# Nanobody variants against a Selenomonadaceae mRNA interferase

The target is an mRNA interferase from Selenomonadaceae: MKQGDIILVNFNPVSGHEQGNFRPALIIDRDDVPLPSNLHIVIPITTKTKNYPLELPLPKTMKTKGFALPFQIRVLDVISRKASVVEHAPKDFVEQCCNITSQLIKA

The starting nanobody, numbered sequentially along its chain, is: QLQLVESGGGLVQAGGSMRLSCAASGSISDYLMGWHRQAPGKQRELVAAIFLDKTIYDDSVKGRFTISRDNTKNTVYLQMNSLKVEDTAVYYCARIDFDSDDDYDYWGQGTQVTVSS

Modelled complex:
Amino acid sequence: MKQGDIILVNFNPVSGHEQGNFRPALIIDRDDVPLPSNLHIVIPITTKTKNYPLELPLPKTMKTKGFALPFQIRVLDVISRKASVVEHAPKDFVEQCCNITSQLIKA
Amino acid sequence: QLQLVESGGGLVQAGGSMRLSCAASGSISDYLMGWHRQAPGKQRELVAAIFLDKTIYDDSVKGRFTISRDNTKNTVYLQMNSLKVEDTAVYYCARIDFDSDDDYDYWGQGTQVTVSS
């Protein structure tokens, strides 16, 4: 799994029978500076808009539809959360997401 | 309001096959669609899910169950083969809509599957 991958990942991997909280997310962490273990920095993709100012619509050319939410950054262990790659996003879109995220956390 | 209606459940002997259908009143093509089941006294659990071309199965059903969909008919299927008594449950169809603040789950009424020995 690499930067720009759209993954389907279990956001609630807690034990028992609650295994059905899979959601699409975009991997945004750099390929050249891997995080420890199987951690990746992701932003979720939503199917519903609330017209937040920082929602980014996915390019129309993608099979995955919806909006990326750069202000809802997550760090997830993608192996324990049974993630799988669904699609790869265009580089320009990934850079746009990364730019917004970096500006939100800039000191 | 999205409506989901399951059908195809019933009584089947162990080792048998059954196909469940879930008819949706709206589009399913851009959403995660899933089959969940709940046996008496147990929590509801994911059985299978489909998103675009990717499928997910619980380990207990891998190789025996197949989820599929027909986006033109807004219908999701669960083909169940080599059924076991342990597969006895109410089976629910779901569409998962993701929201930035909270998730919406649309559920059907459920269809009973009973596997007899």

All structures and binding outcomes here are computed predictions, not measurements.

## CDR3 and its neighbouring loops

Round 1 makes Tyr31Asn + Asp99Glu in the starting nanobody, our parent until something beats it. In CDR1, Tyr31 rests on target Thr47, while Asp99 in CDR3 forms a salt bridge with target Lys50. Swapping in the pair is predicted to leave the nanobody a weaker binder. The variant cannot be placed reliably on the target. Losing the ring or lengthening the acid could be responsible, and this round cannot separate them.

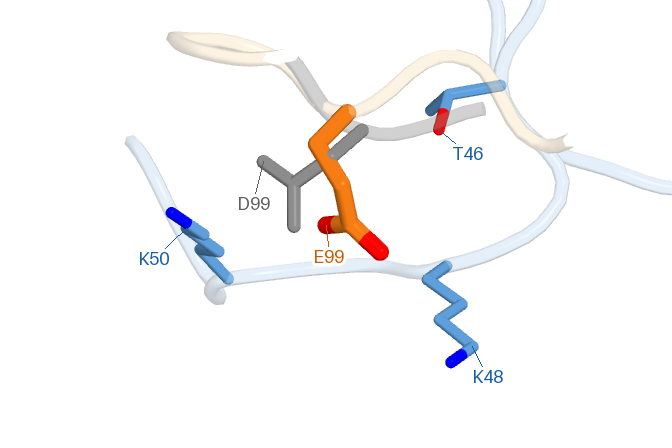
Asp99Glu, with the old side chain in gray, the new one in orange, and target Thr46, Lys48 and Lys50 in blue. These views use one predicted model apiece and draw its polar contacts as dashes; a bond that most other predictions lack is treated as absent in the text.

Round 2 tries Phe98Leu + Ser100Tyr in CDR3. Phe98 lies against target Arg23, Pro24, Thr46 and Thr47, with backbone hydrogen bonds to the threonines; Ser100 only grazes target Thr46, Tyr52, Leu69 and Gln72. The pair seems to diminish predicted affinity. No dependable binding mode emerges. Leucine may fill the space less well than a flat ring, or tyrosine may be too bulky for the serine's place.

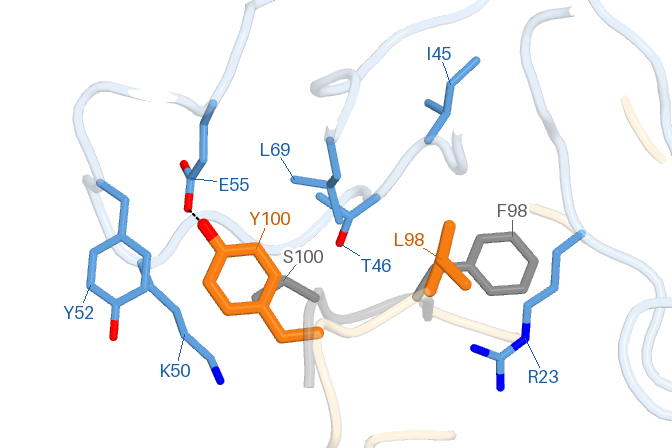
Phe98Leu + Ser100Tyr among target residues including Arg23, Thr46, Tyr52 and Leu69.

Round 3 moves to CDR2 with Phe51Tyr, where the phenylalanine contacts target Leu8, Pro24 and Val86. If this swap goes ahead, the parent is expected to be the better binder. The variant's placement is uncertain, so contacts cannot explain why an added hydroxyl costs this parent anything.

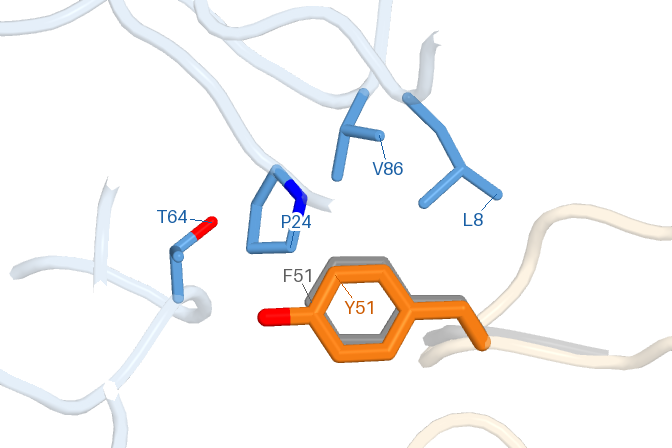
Phe51Tyr beside target Leu8, Pro24, Thr64 and Val86.

Round 4 makes Asp53Gly, removing a CDR2 side chain that just brushes target Lys63. In terms of modelled binding, the swap makes the nanobody inferior to the parent. It finds no convincing position on the target. With so little direct contact at stake, glycine's extra backbone freedom may be loosening the loop.

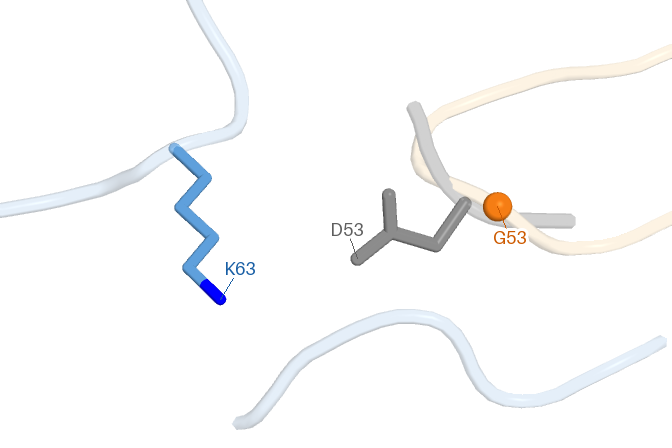
Asp53Gly near target Lys63.

Round 5 combines Phe51Arg + Phe98Ile. Both rings meet target Pro24, with Phe51 also reaching target Leu8 and Val86, and Phe98 target Arg23, Thr46 and Thr47. Swapping in these residues is expected to give a weaker binder. The complex is poorly defined. A charge against nonpolar surface and a β-branched residue in place of a ring are both plausible costs, though neither is isolated.

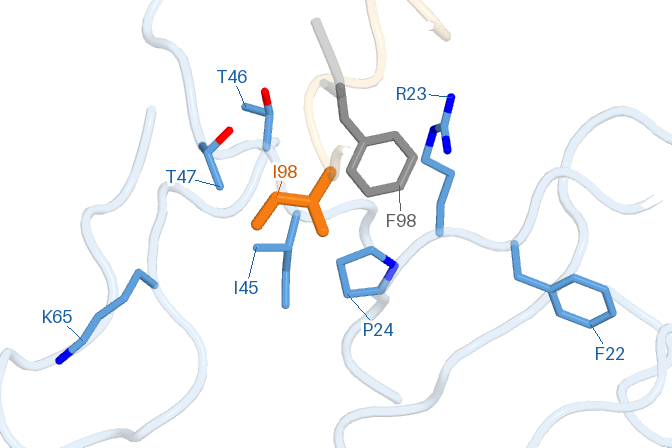
Phe98Ile with target residues including Arg23, Pro24, Thr46 and Thr47.

Round 6 pairs Leu32Phe + Leu52Arg. Leu32 of CDR1 touches target Leu8 and Phe22, and Leu52 of CDR2 lies along target Lys63, Thr64 and Val86. Together the swaps appear to lower computed affinity. There is no trustworthy pose to inspect, but the larger ring could crowd its neighbours, or the arginine could be repelled by target Lys63.

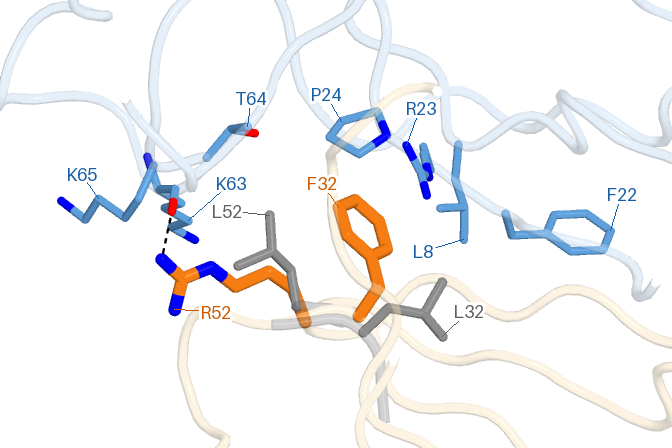
Leu32Phe + Leu52Arg with target residues including Leu8, Phe22, Lys63 and Thr64.

Round 7 tests Ser100Arg alone, at the serine that skims target Thr46, Tyr52, Leu69 and Gln72. If it goes ahead, the parent is predicted to remain the stronger binder. The arginine variant does not settle convincingly onto the target. Its bulk, or its charge near target Lys50, may be unwelcome.

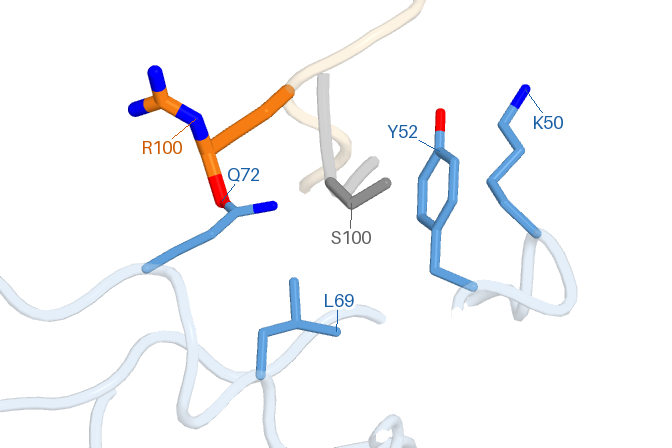
Ser100Arg near target Lys50, Tyr52, Leu69 and Gln72.

## CDR2 and the acidic stretch of CDR3

Round 8 makes Ile56Asn in CDR2, where the isoleucine sits against target Leu8 and Phe22. For predicted binding, this puts the nanobody below the parent. Its new contacts are uncertain, but an amide that needs hydrogen-bond partners is probably a poor cover for these greasy side chains.

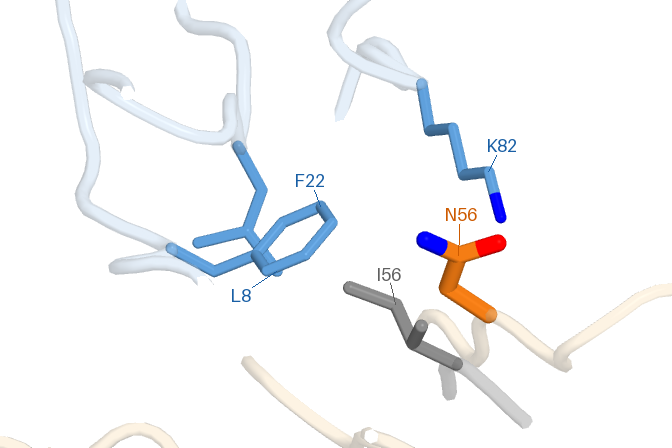
Ile56Asn beside target Leu8, Phe22 and Lys82.

Round 9 tries Lys54His, replacing a CDR2 lysine that leans on target Val86. Swapping in histidine is predicted to weaken binding. No reliable arrangement results. Lysine's flexible methylene chain can drape over a valine, which a shorter, rigid imidazole may be unable to do.

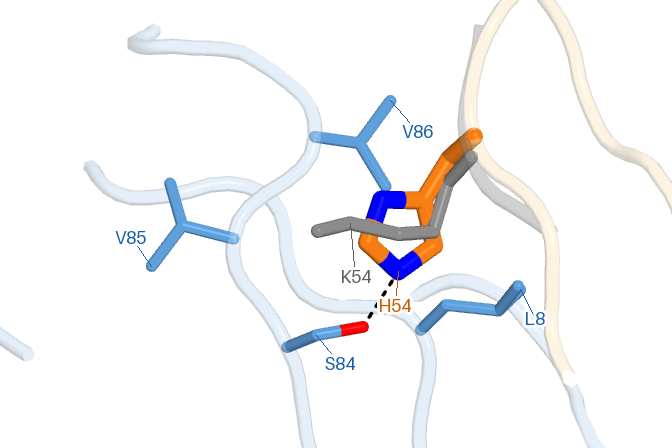
Lys54His with target Leu8, Ser84, Val85 and Val86.

Round 10 lengthens a CDR3 acid with Asp101Glu. The aspartate makes a salt bridge to target Lys50 and a hydrogen bond to target Tyr52. The swap seems to leave predicted affinity intact, and the parent is kept. The glutamate holds no lasting contact with the target, which suggests that the aspartate's polar interactions contribute little overall, as is common when water competes for them.

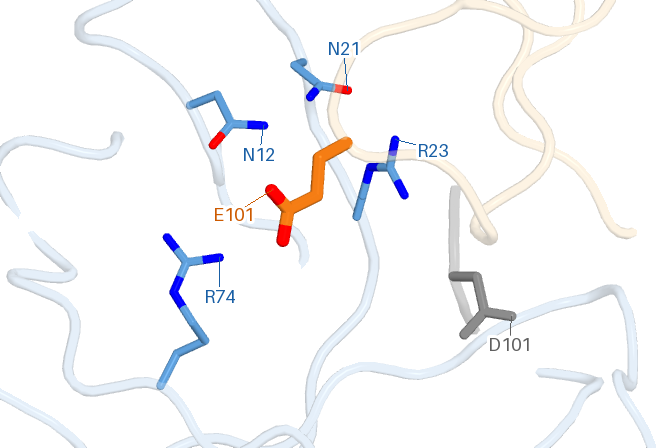
Asp101Glu, with the old binder laid onto the new pose, and target Asn12, Asn21, Arg23 and Arg74.

Round 11 brings Leu52Tyr + Ser100Glu. Leu52 contacts target Lys63, Thr64 and Val86, while Ser100 sits lightly by target Tyr52 and Gln72. If both go ahead, the parent is expected to bind better. The variant's pose is unresolved. Each position has now been enlarged in different ways without benefit, so crowding is plausible, but either swap could be responsible.

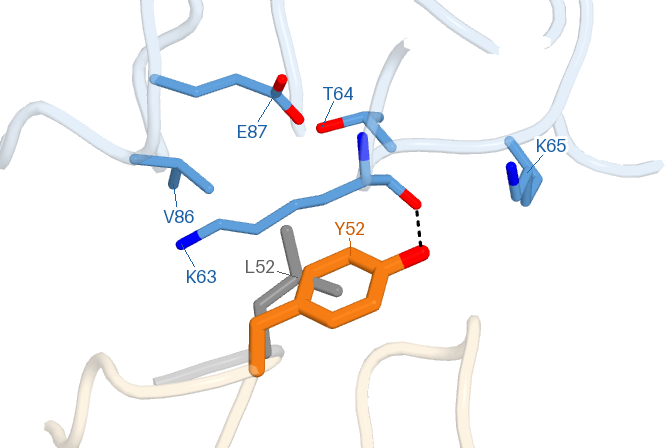
Leu52Tyr beside target Lys63, Thr64, Lys65, Val86 and Glu87.

Round 12 makes Asp105Tyr, late in CDR3, where the aspartate has no persistent target contact. In terms of predicted binding, the swap makes the nanobody far superior to the parent, and it is carried forward. Tyr105 only brushes target Gly20 and Asn21, and binder Asp101 loses its hydrogen bond to target Tyr52. These contacts do not explain so large a gain. Perhaps adding the ring, or removing a charge from a very acidic loop, steadies CDR3.

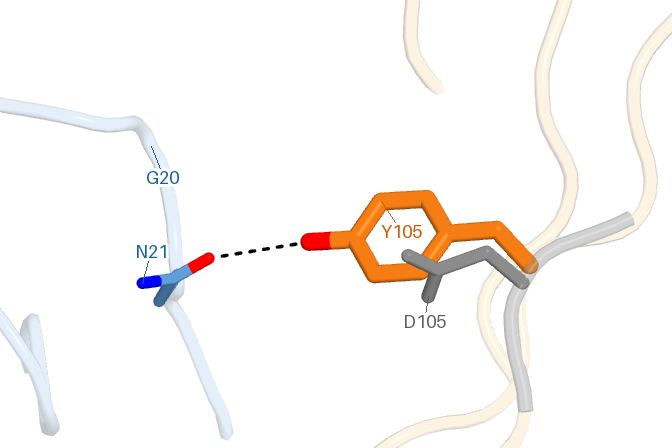
Asp105Tyr near target Gly20 and Asn21.

## CDR1 and CDR2 around the hydrophobic patch

Round 13 puts Ile56Tyr into the parent that now carries Tyr105, again replacing the isoleucine over target Leu8 and Phe22. Swapping in tyrosine is predicted to leave a far weaker binder. The nanobody can no longer be positioned with confidence. Since asparagine also lost here, the site probably prefers a side chain that is both compact and nonpolar.

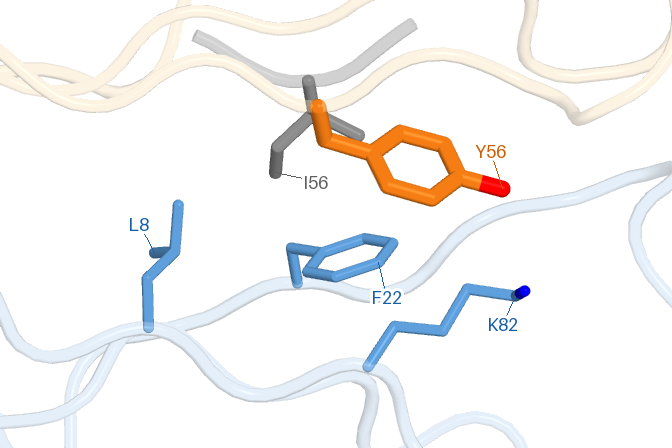
Ile56Tyr beside target Leu8, Phe22 and Lys82.

Round 14 tries Asp30Thr in CDR1, where the aspartate lies against target Lys65. This seems to diminish modelled affinity. Threonine keeps that contact and binder Asp97 gains one with target Lys48, but binder Leu32 leaves target Phe22 and framework Leu46 leaves target Gly20. The loss may reflect that shift in packing, or the removal of a negative charge beside a lysine.

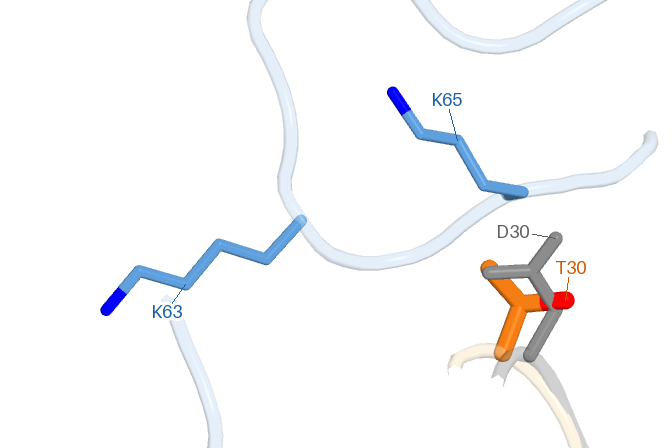
Asp30Thr with target Lys63 and Lys65.

Round 15 makes Phe51Tyr in the current parent, whose phenylalanine touches target Leu8, Pro24 and Val86. If the swap goes ahead, the parent is predicted to be outperformed, so Tyr51 joins Tyr105. The new ring stays on target Leu8 and Pro24 but gives up Val86, and binder Leu46 loses target Gly20. No new hydrogen bond accounts for the gain. The same swap lost in round 3, and the parents differ only at position 105, so its value appears to depend on that background, perhaps through a better-seated nanobody.

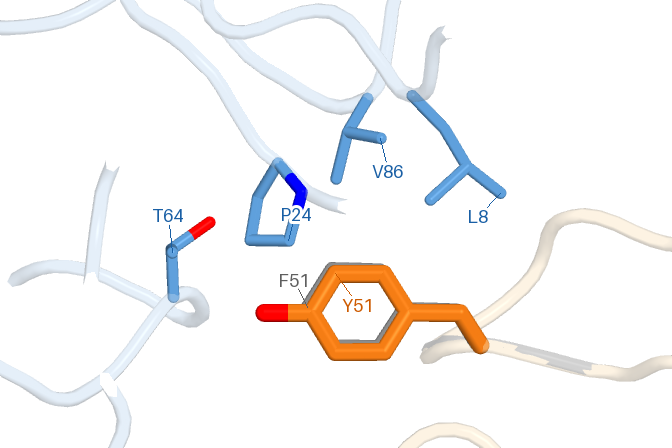
Phe51Tyr with target Leu8, Pro24, Thr64 and Val86.

Round 16 tests Lys54Trp. In this parent the lysine rests on target Val86 and hydrogen-bonds to the backbone of target Val85. As far as computed binding goes, tryptophan makes the nanobody far inferior to the parent. No credible pose remains. Histidine and tryptophan have both lost here, suggesting that the site suits a slender, flexible chain with a donor at its tip.

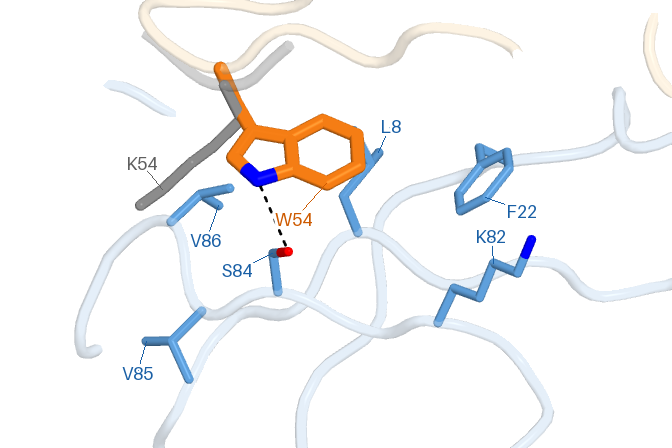
Lys54Trp among target residues including Leu8, Ser84, Val85 and Val86.

## Around target Arg23 and Thr47

Round 17 makes Phe98Tyr. The parent's ring nestles against target Arg23, Pro24 and Thr46, and its backbone hydrogen-bonds to target Thr47. The swap seems to diminish predicted affinity sharply. Yet Tyr98 retains those contacts, touches target Phe22, and adds hydrogen bonds to the backbone of target Phe22 and Lys48. Binder Asp103 and Tyr105 also gain hydrogen bonds to target Asn21, while binder Asp99 loses its backbone hydrogen bond to target Arg23. The contacts do not readily explain the drop, although that lost bond or the cost of burying a hydroxyl may contribute.

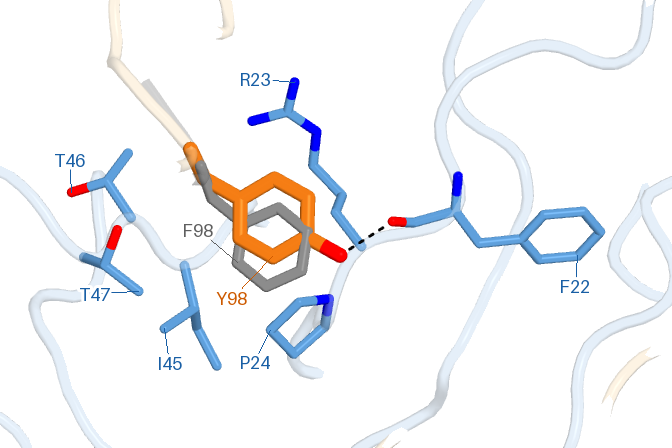
Phe98Tyr with target Phe22, Arg23, Pro24, Ile45, Thr46 and Thr47.

Round 18 combines Ile96Thr + Asp99Gln in CDR3. Ile96 makes no sustained contact with the target; Asp99 has its salt bridge to target Lys50 and its backbone hydrogen bond to target Arg23. With these swaps in, the parent is expected to be outperformed, and both are carried forward. Thr96 also stays clear of the target. Gln99 keeps the backbone bond without the salt bridge, and binder Asp103 now presses against target Arg23. That salt bridge therefore looks dispensable, but neither swap can take the credit alone.

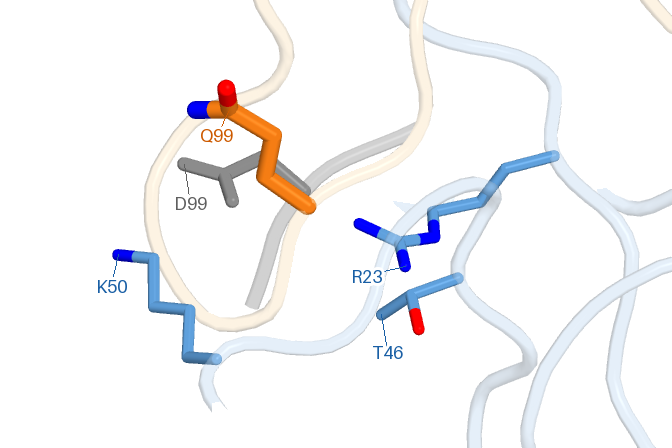
Asp99Gln near target Arg23, Thr46 and Lys50.

Round 19 applies Tyr31Leu to this new parent, replacing the CDR1 ring that lies on target Thr47. In terms of predicted binding, leucine makes the nanobody far inferior to the parent. Leu31 has no stable contact with the target. Binder Asp97 gains a salt bridge to target Lys48, and binder Phe98 a backbone hydrogen bond to target Thr46, without making up the difference. The ring's reach and flat face probably matter, which also fits round 1.

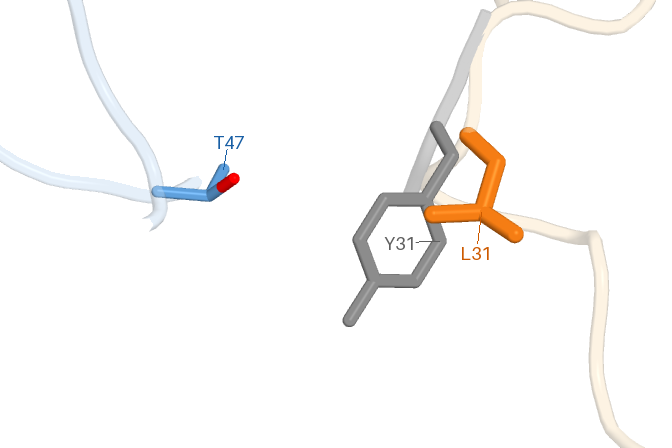
Tyr31Leu beside target Thr47.

## The interface as a whole

The best design carries Phe51Tyr + Ile96Thr + Asp99Gln + Asp105Tyr. Its interface is modelled with confidence, and it is predicted to bind far better than the start.

Its sequence is: QLQLVESGGGLVQAGGSMRLSCAASGSISDYLMGWHRQAPGKQRELVAAIYLDKTIYDDSVKGRFTISRDNTKNTVYLQMNSLKVEDTAVYYCARTDFQSDDDYYYWGQGTQVTVSS

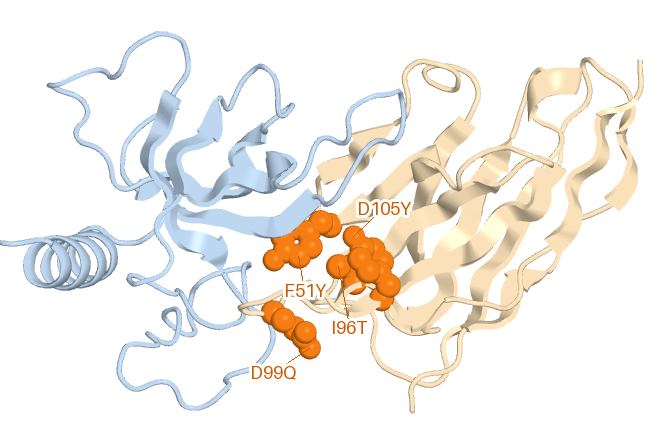
The whole final complex, with the target in pale blue, the binder in pale orange, and side chains that differ from the start as orange spheres.

The predictions favor a binder that covers the nonpolar strand surface of target Leu8, Phe22, Pro24 and Val86. That means an aromatic ring at binder position 51, with tyrosine preferred once Tyr105 is present, a compact isoleucine at 56, and a flexible lysine at 54 reaching the backbone of target Val85. Binder Leu32 and Leu52 flank these, though they were only changed in pairs of swaps. Around target Thr47, the preference is for tyrosine at 31 and phenylalanine at 98, and beside target Lys65 for aspartate at 30.

Elsewhere in CDR3, the predictions favor a small residue at 100 and tyrosine over aspartate at 105; in the final model these hydrogen-bond to target Gln72 and Asn21 respectively, the serine through its backbone. Binder Asp101 and Asp103 pair with target Lys50 and Arg23, but the bridges to Lys50 seem individually expendable, and neutral Gln99 does well alongside Thr96. The predictions argue against rings at 54, polar or bulky residues at 56, glycine at 53, large side chains at 100, and giving up Tyr31 or Phe98, even when the replacement brings extra hydrogen bonds.